A methionine on a helix of the Andromedavirus tail assembly chaperone marked the binding site, where a tyrosine and a tryptophan of the starting antibody Fv rested against it.

Target: MDYLIKKSTQEITVMGRKIQVKNLSHGEKGSAMSIAMKIDPMSRTSSIDAMLLVTAQTAASIVDWDLVGEDGKKLPISVETLNNVLSPQFVEELIEVVQEKTQSGITESEKKA

Starting Fv: VH: QVQLVQSGAEVKKPGASVKVSCKASGYIDDLDIINWMRQAPGQGLEWMGWIYNLNSDTTYADKFQGRVTFTLDTSISTAYMELSRLRSDDTAVYYCARQAVTQPLGWVVDIWGQGTLVTVSS VL: DVVMTQSPLSLPVTLGQPASISCRSSQSLSLRPKLSFLHWYLQKPGQSPQLLIYEASNRASGVPDRFSGSGSGTDFTLKISRVEAEDVGVYYCMQIFQSPYTFGQGTKLEIK

Co-folded model of the target and the binder:
Amino acid sequence: MDYLIKKSTQEITVMGRKIQVKNLSHGEKGSAMSIAMKIDPMSRTSSIDAMLLVTAQTAASIVDWDLVGEDGKKLPISVETLNNVLSPQFVEELIEVVQEKTQSGITESEKKA
Amino acid sequence: QVQLVQSGAEVKKPGASVKVSCKASGYIDDLDIINWMRQAPGQGLEWMGWIYNLNSDTTYADKFQGRVTFTLDTSISTAYMELSRLRSDDTAVYYCARQAVTQPLGWVVDIWGQGTLVTVSS
Amino acid sequence: DVVMTQSPLSLPVTLGQPASISCRSSQSLSLRPKLSFLHWYLQKPGQSPQLLIYEASNRASGVPDRFSGSGSGTDFTLKISRVEAEDVGVYYCMQIFQSPYTFGQGTKLEIK
Repeated sequence: MDYLIKKSTQEITVMGRKIQVKNLSHGEKGSAMSIAMKIDPMSRTSSIDAMLLVTAQTAASIVDWDLVGEDGKKLPISVETLNNVLSPQFVEELIEVVQEKTQSGITESEKKA
Repeated sequence: QVQLVQSGAEVKKPGASVKVSCKASGYIDDLDIINWMRQAPGQGLEWMGWIYNLNSDTTYADKFQGRVTFTLDTSISTAYMELSRLRSDDTAVYYCARQAVTQPLGWVVDIWGQGTLVTVSS
Repeated sequence: DVVMTQSPLSLPVTLGQPASISCRSSQSLSLRPKLSFLHWYLQKPGQSPQLLIYEASNRASGVPDRFSGSGSGTDFTLKISRVEAEDVGVYYCMQIFQSPYTFGQGTKLEIK
């Protein structure tokens, strides 16, 4: 079944918090790309913001978490939460664990022969 | 496996244009990016730019801005590179190459076409 | 623009001996030590480039384990533990951290 997304979800632990993650779907990859695509007004060239791409991919990989804000309400799983609400230390560890726990490689486009 | 198959060699005179095709033999993802590179005889690789399959957004290296156009025909899974106002120093092998996301993080240019020799001579 | 500098540019090697190629960038290519937008390619004589190592240290599918990549930040290394005749060609590092994408000058590996 090498031509399919291999897993539905798995659980990771980041600084004692349990987080459900998955491999990216085709649509989620497209959304992460759209978030990371930038046009430089000075050069008029499009570019891919590598840091934003990784952040968007990480956010898209998260299925569920129990993280709450200061108001006690569950934080939305989003690029904004990763960039502006969670501590840099937590986000750095989150990115590392997501990278380590999911299989690396060139997927989806390779499998469609 | 996906292969990128390019059009055949071309001989052009200075001032002419050339259009090189790059066809995917197999499924190509609309989320992939097609890069174009060239390599002059005996020299290294030079990036010309890319086109995003999903929406045809393009980036051109400054050196080629105004002379190069990338296009797509998604109905036949084919990307095109057109270079105008050719000069003798445009003689090179031109490559298309796929850029795809890695799982789950990152990007890589992983599959290259076989190359198209364009010779520009008076 | 990110300048990529390879060393050496010419690399004659005896069959069965190790080889090492350095690539240095004018700015960091790494978001993290394990996530670098630096790739290695081999162009065999008469062929198009083929991916060897992606993201500094990951071998592409079908690449023999005698090839390894390492490094982060601005300094990257490709190693071949035992050079074979089929390893002849020009090796390039490439960055795709930011536009314009840039290559090293190439390292021509030859059997002496």

All structures and shifts in binding were predicted by computation, and none was checked experimentally. H: and L: denote the binder's heavy and light chains, and unprefixed residues belong to the target. Numbering is sequential along each chain.

## Variant 1

With H:Gly106Asn and L:Tyr101His, the Fv was about as likely to bind as the start, by the model. Neither position held a stable target contact before or after. The pose shifted, giving H:Gln103 hydrogen bonds to Ser61 and Thr102 but separating H:Leu105 from Gln99. The start remained the current lead.

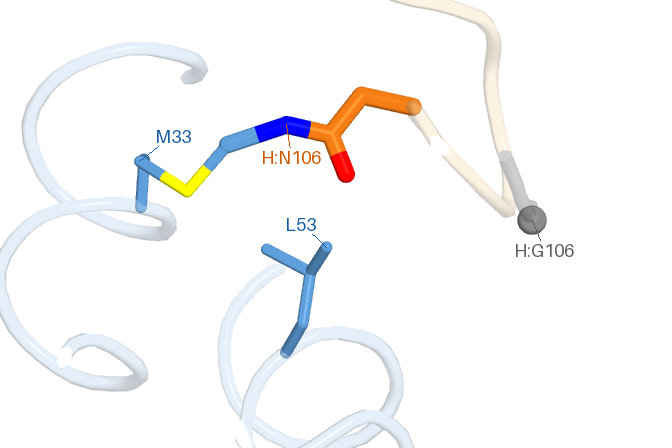
H:Gly106Asn near Met33 and Leu53, with the old binder laid onto the new pose (old side chain gray, new orange, target residues blue). The close-ups each come from a single predicted structure, whose polar contacts are dashed; the discussion ignores those that don't recur across predictions.

## Variant 2

Pairing H:Thr59Lys with L:Arg32Thr made binding more likely in the model, and this variant became the current lead. L:Thr32 traded the arginine's salt bridges to Glu92 and Glu96 for packing against Glu92, Ile95 and Glu96. H:Lys59 lost the threonine's contact with Thr45 and its hydrogen bond to the Ser46 backbone, while H:Asp57 gained a bond to Ser46. This comparison alone could not separate the swaps.

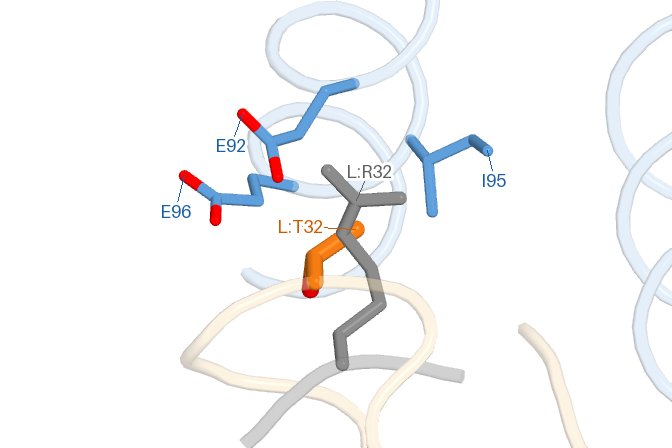
L:Arg32Thr beside Glu92, Ile95 and Glu96.

## Variant 3

The reversal H:Lys59Thr raised the predicted likelihood of binding and was kept. Lysine had only grazed Ser46, whereas threonine restored the hydrogen bond to that strand's backbone. The current lead now differed from the start only by L:Arg32Thr, suggesting that compact packing suited the Glu92 helix better than long, flexible salt bridges.

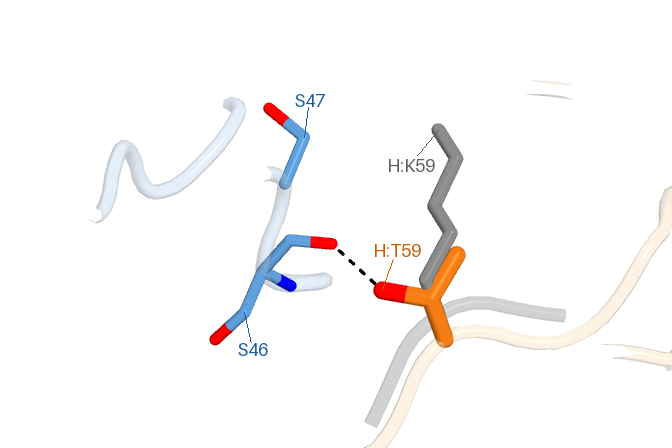
H:Lys59Thr beside Ser46 and Ser47.

## Variant 4

A variant carrying H:Val101Phe and H:Trp107Leu in CDR-H3 was more likely to bind, by the model, and both swaps were retained. H:Phe101 kept the valine's contacts with Lys29 and Met33 and also reached Gln57. H:Leu107 covered Met33, Ile48 and Leu53, as tryptophan had. Redistributing bulk may have improved the fit to this largely hydrophobic patch, though neither swap was tested alone.

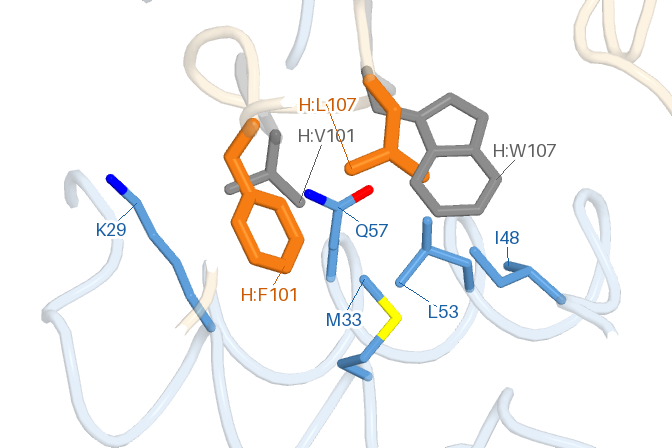
H:Val101Phe and H:Trp107Leu among Lys29, Met33, Ile48, Leu53 and Gln57.

## Variant 5

H:Leu31Phe, in CDR-H1, left the Fv less likely to bind in the model and was dropped. Leucine had lain against His26, Lys29 and Gly30, but phenylalanine missed Lys29. The pose moved, and the hydrogen bond from H:Asp30 to His26 disappeared. The ring was probably too bulky for this helix face.

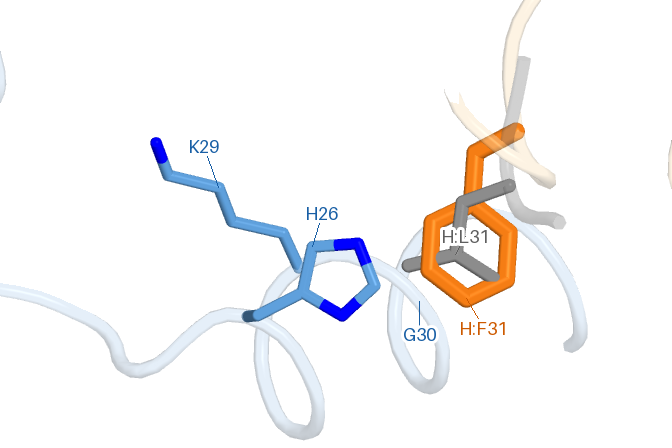
H:Leu31Phe beside His26, Lys29 and Gly30.

## Variant 6

Predicted binding was essentially unchanged by L:Asn58Ser in CDR-L2, so the current lead stood. Asparagine had only brushed Gln103, and serine made no lasting contact, so there was apparently little to lose.

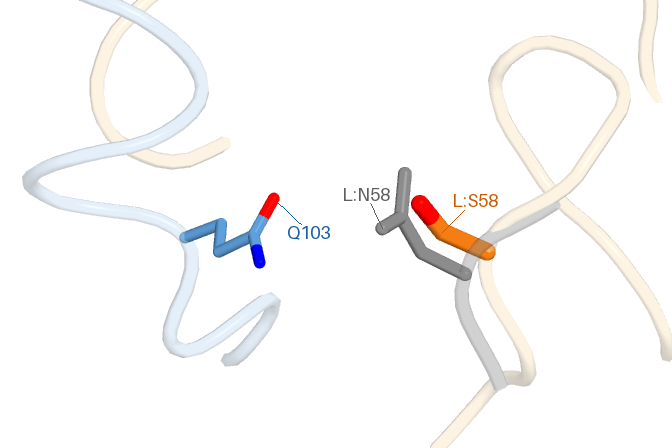
L:Asn58Ser near Gln103.

## Variant 7

After H:Phe101Trp, the model rated binding less likely, and phenylalanine stayed. Tryptophan held Lys29 and Gln57 but lost Met33, while nearby H:Pro104 and H:Leu105 both came away from Val98. The larger indole may have disturbed how the loop was seated.

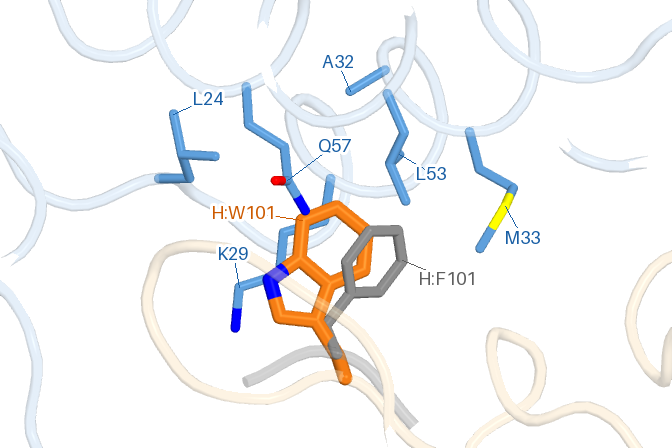
H:Phe101Trp among Leu24, Lys29, Ala32, Met33, Leu53 and Gln57.

## Variant 8

The CDR-L1 swap L:Leu31Val gave a new current lead, more likely to bind by the model. Valine met Met51 and Val54 just as leucine had. Elsewhere, H:Leu105 lost Ile95 and L:Glu55 lost a hydrogen bond to Gln99, so the contacts did not explain the gain.

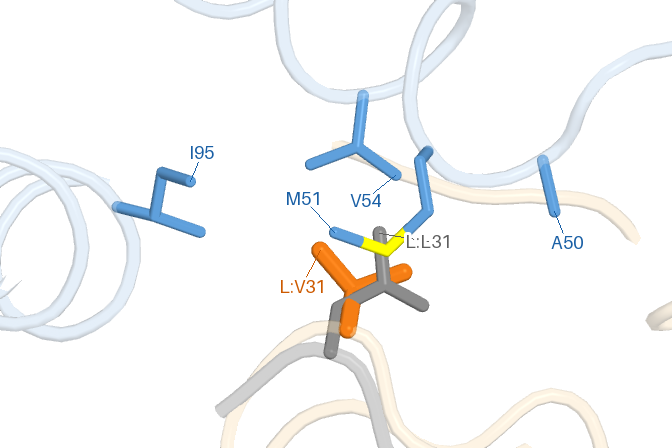
L:Leu31Val near Ala50, Met51, Val54 and Ile95.

## Variant 9

Together, H:Asp32Asn and H:Asp57Ser made binding neither more nor less likely in the model and were not kept. Neither residue at H:32 engaged the target steadily, and H:Ser57 skimmed Met37 and Ser46 where aspartate had skimmed Ser46. Both charges seemed dispensable, although H:Asp29 lost its hydrogen bond to His26.

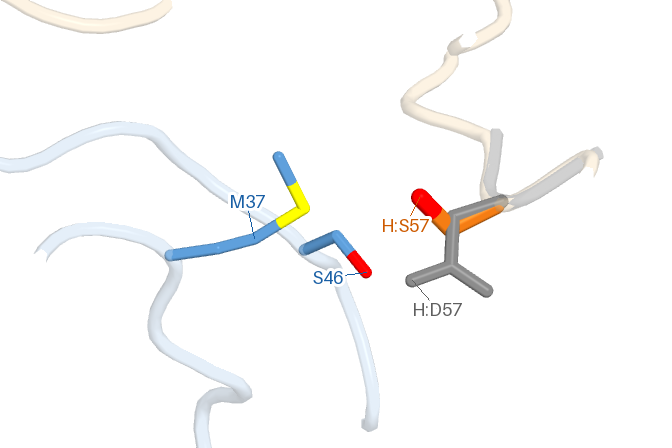
H:Asp57Ser near Met37 and Ser46.

## Variant 10

The combination of H:Phe101Lys and L:Ser30Glu was less likely to bind, by the model, and was set aside. Phenylalanine had packed against Lys29, Met33 and Gln57, with its backbone hydrogen-bonded to Thr107, whereas lysine made only glancing contacts. L:Glu30, like serine, lay at the fringe of Met51. Replacing a well-packed ring with a charge was the plausible cause, but the swaps were not separated.

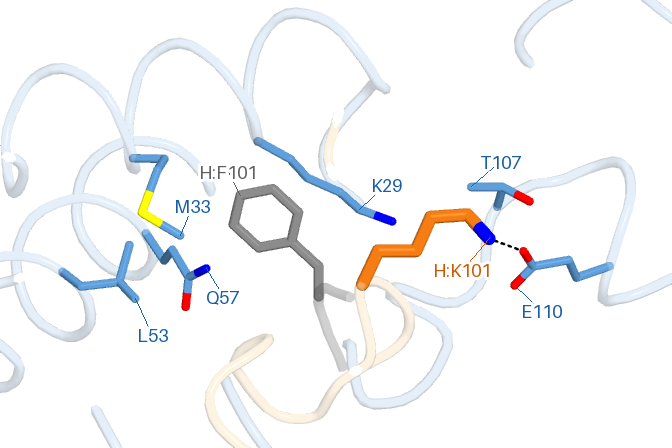
H:Phe101Lys with Lys29, Met33, Leu53, Gln57, Thr107 and Glu110.

## Variant 11

H:Asp110Thr left the modelled chance of binding level with that of the current lead and was not adopted. Both side chains rested on Ile106, a contact that apparently needed no charge.

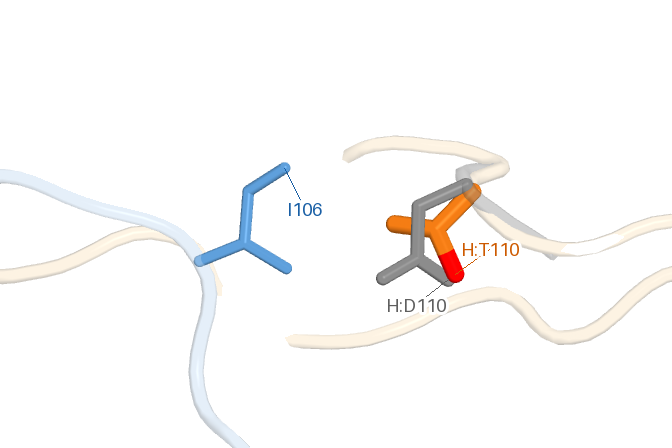
H:Asp110Thr beside Ile106.

## Variant 12

With H:Tyr27Ser in CDR-H1, binding was predicted to be about as likely as before, and the current lead was unchanged. The tyrosine had touched Lys112 in the starting complex but by now had no steady partner, and serine found none either.

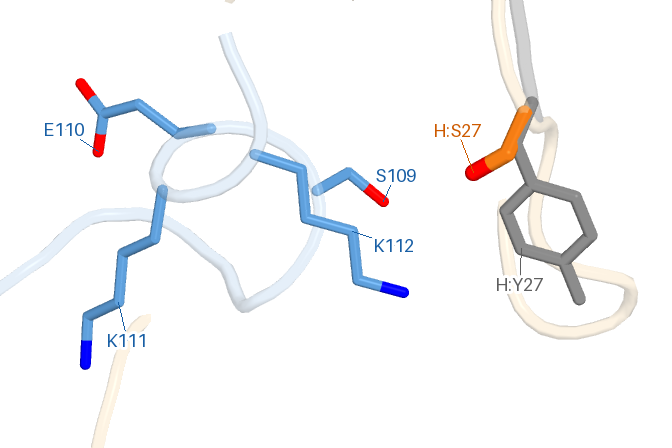
H:Tyr27Ser near Ser109, Glu110, Lys111 and Lys112.

## Variant 13

H:Thr58Val, in CDR-H2, made no clear difference to predicted binding and was not carried forward. A backbone-to-backbone hydrogen bond with Ser46 gave way to light contact with Thr45 and Ser46. The contacts did not show why this loss was tolerated, though the two side chains are similar in shape.

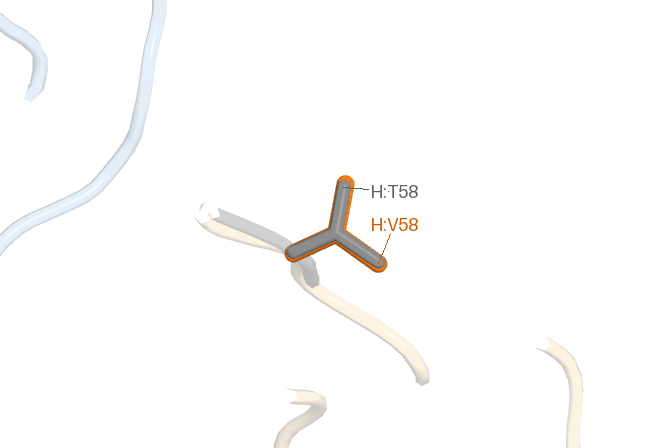
H:Thr58Val, with no target residue close enough to be drawn.

## Variant 14

H:Pro104Gly made the Fv more likely to bind, by the model, and was kept. Proline had packed against Val98, Gln99 and Thr102, while glycine touched the target only lightly. However, H:Phe101 gained Leu53, H:Leu105 gained Val54, and the H:Thr102 backbone formed a hydrogen bond to Lys29, although H:Gly106 lost its bond to Gln57. A freer backbone may have let the neighbouring residues settle more closely.

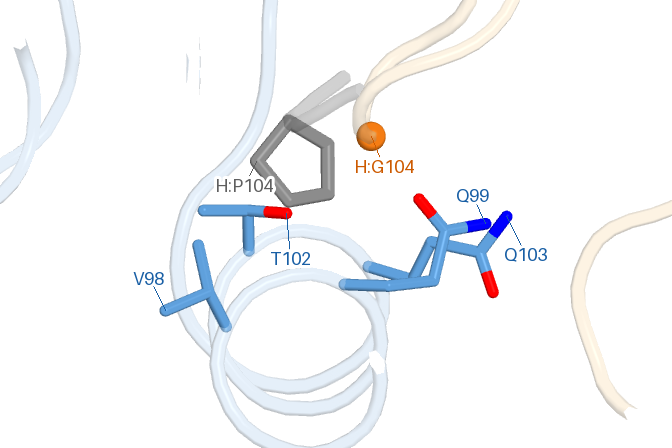
H:Pro104Gly near Val98, Gln99, Thr102 and Gln103.

## The resulting design and its interface

Variant 14 was the best overall and, by the model, far more likely to bind than the start. It carried H:Val101Phe, H:Pro104Gly, H:Trp107Leu, L:Leu31Val and L:Arg32Thr, and its interface was predicted with confidence.

Final Fv: VH: QVQLVQSGAEVKKPGASVKVSCKASGYIDDLDIINWMRQAPGQGLEWMGWIYNLNSDTTYADKFQGRVTFTLDTSISTAYMELSRLRSDDTAVYYCARQAFTQGLGLVVDIWGQGTLVTVSS VL: DVVMTQSPLSLPVTLGQPASISCRSSQSLSVTPKLSFLHWYLQKPGQSPQLLIYEASNRASGVPDRFSGSGSGTDFTLKISRVEAEDVGVYYCMQIFQSPYTFGQGTKLEIK

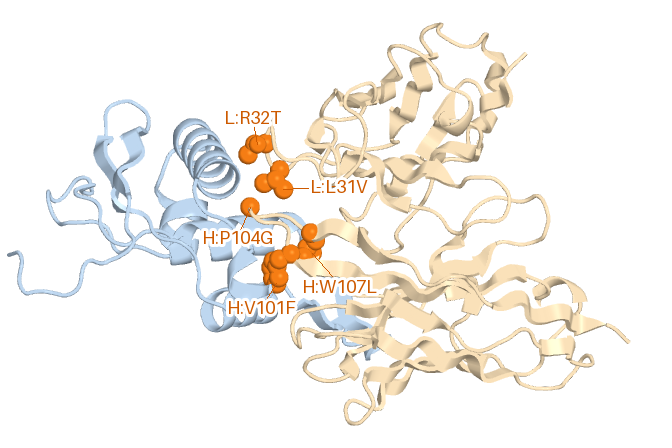
The whole final complex, with the target pale blue, the binder pale orange and side chains that differ from the start as orange spheres.

The predictions favored a hydrophobic CDR-H3 of moderate bulk: H:Phe101 and H:Leu107 over Met33 and Leu53, H:Leu105 against Val54 and Val98, and a flexible glycine at H:104. In the light chain they favored short, branched side chains, with L:Val31 on Met51 and Val54, and L:Thr32 on Glu92, Ile95 and Glu96. Around this core, H:Leu31 fitted the helix at Gly30, H:Asp29 and H:Asp30 hydrogen-bonded to His26, H:Trp50 and H:Tyr52 covered Met37, and H:Thr59 bonded to the Ser46 backbone.

The predictions argued against added bulk at H:31, a ring larger than phenylalanine at H:101, proline at H:104, and long, positively charged side chains at H:59, L:32 and probably H:101.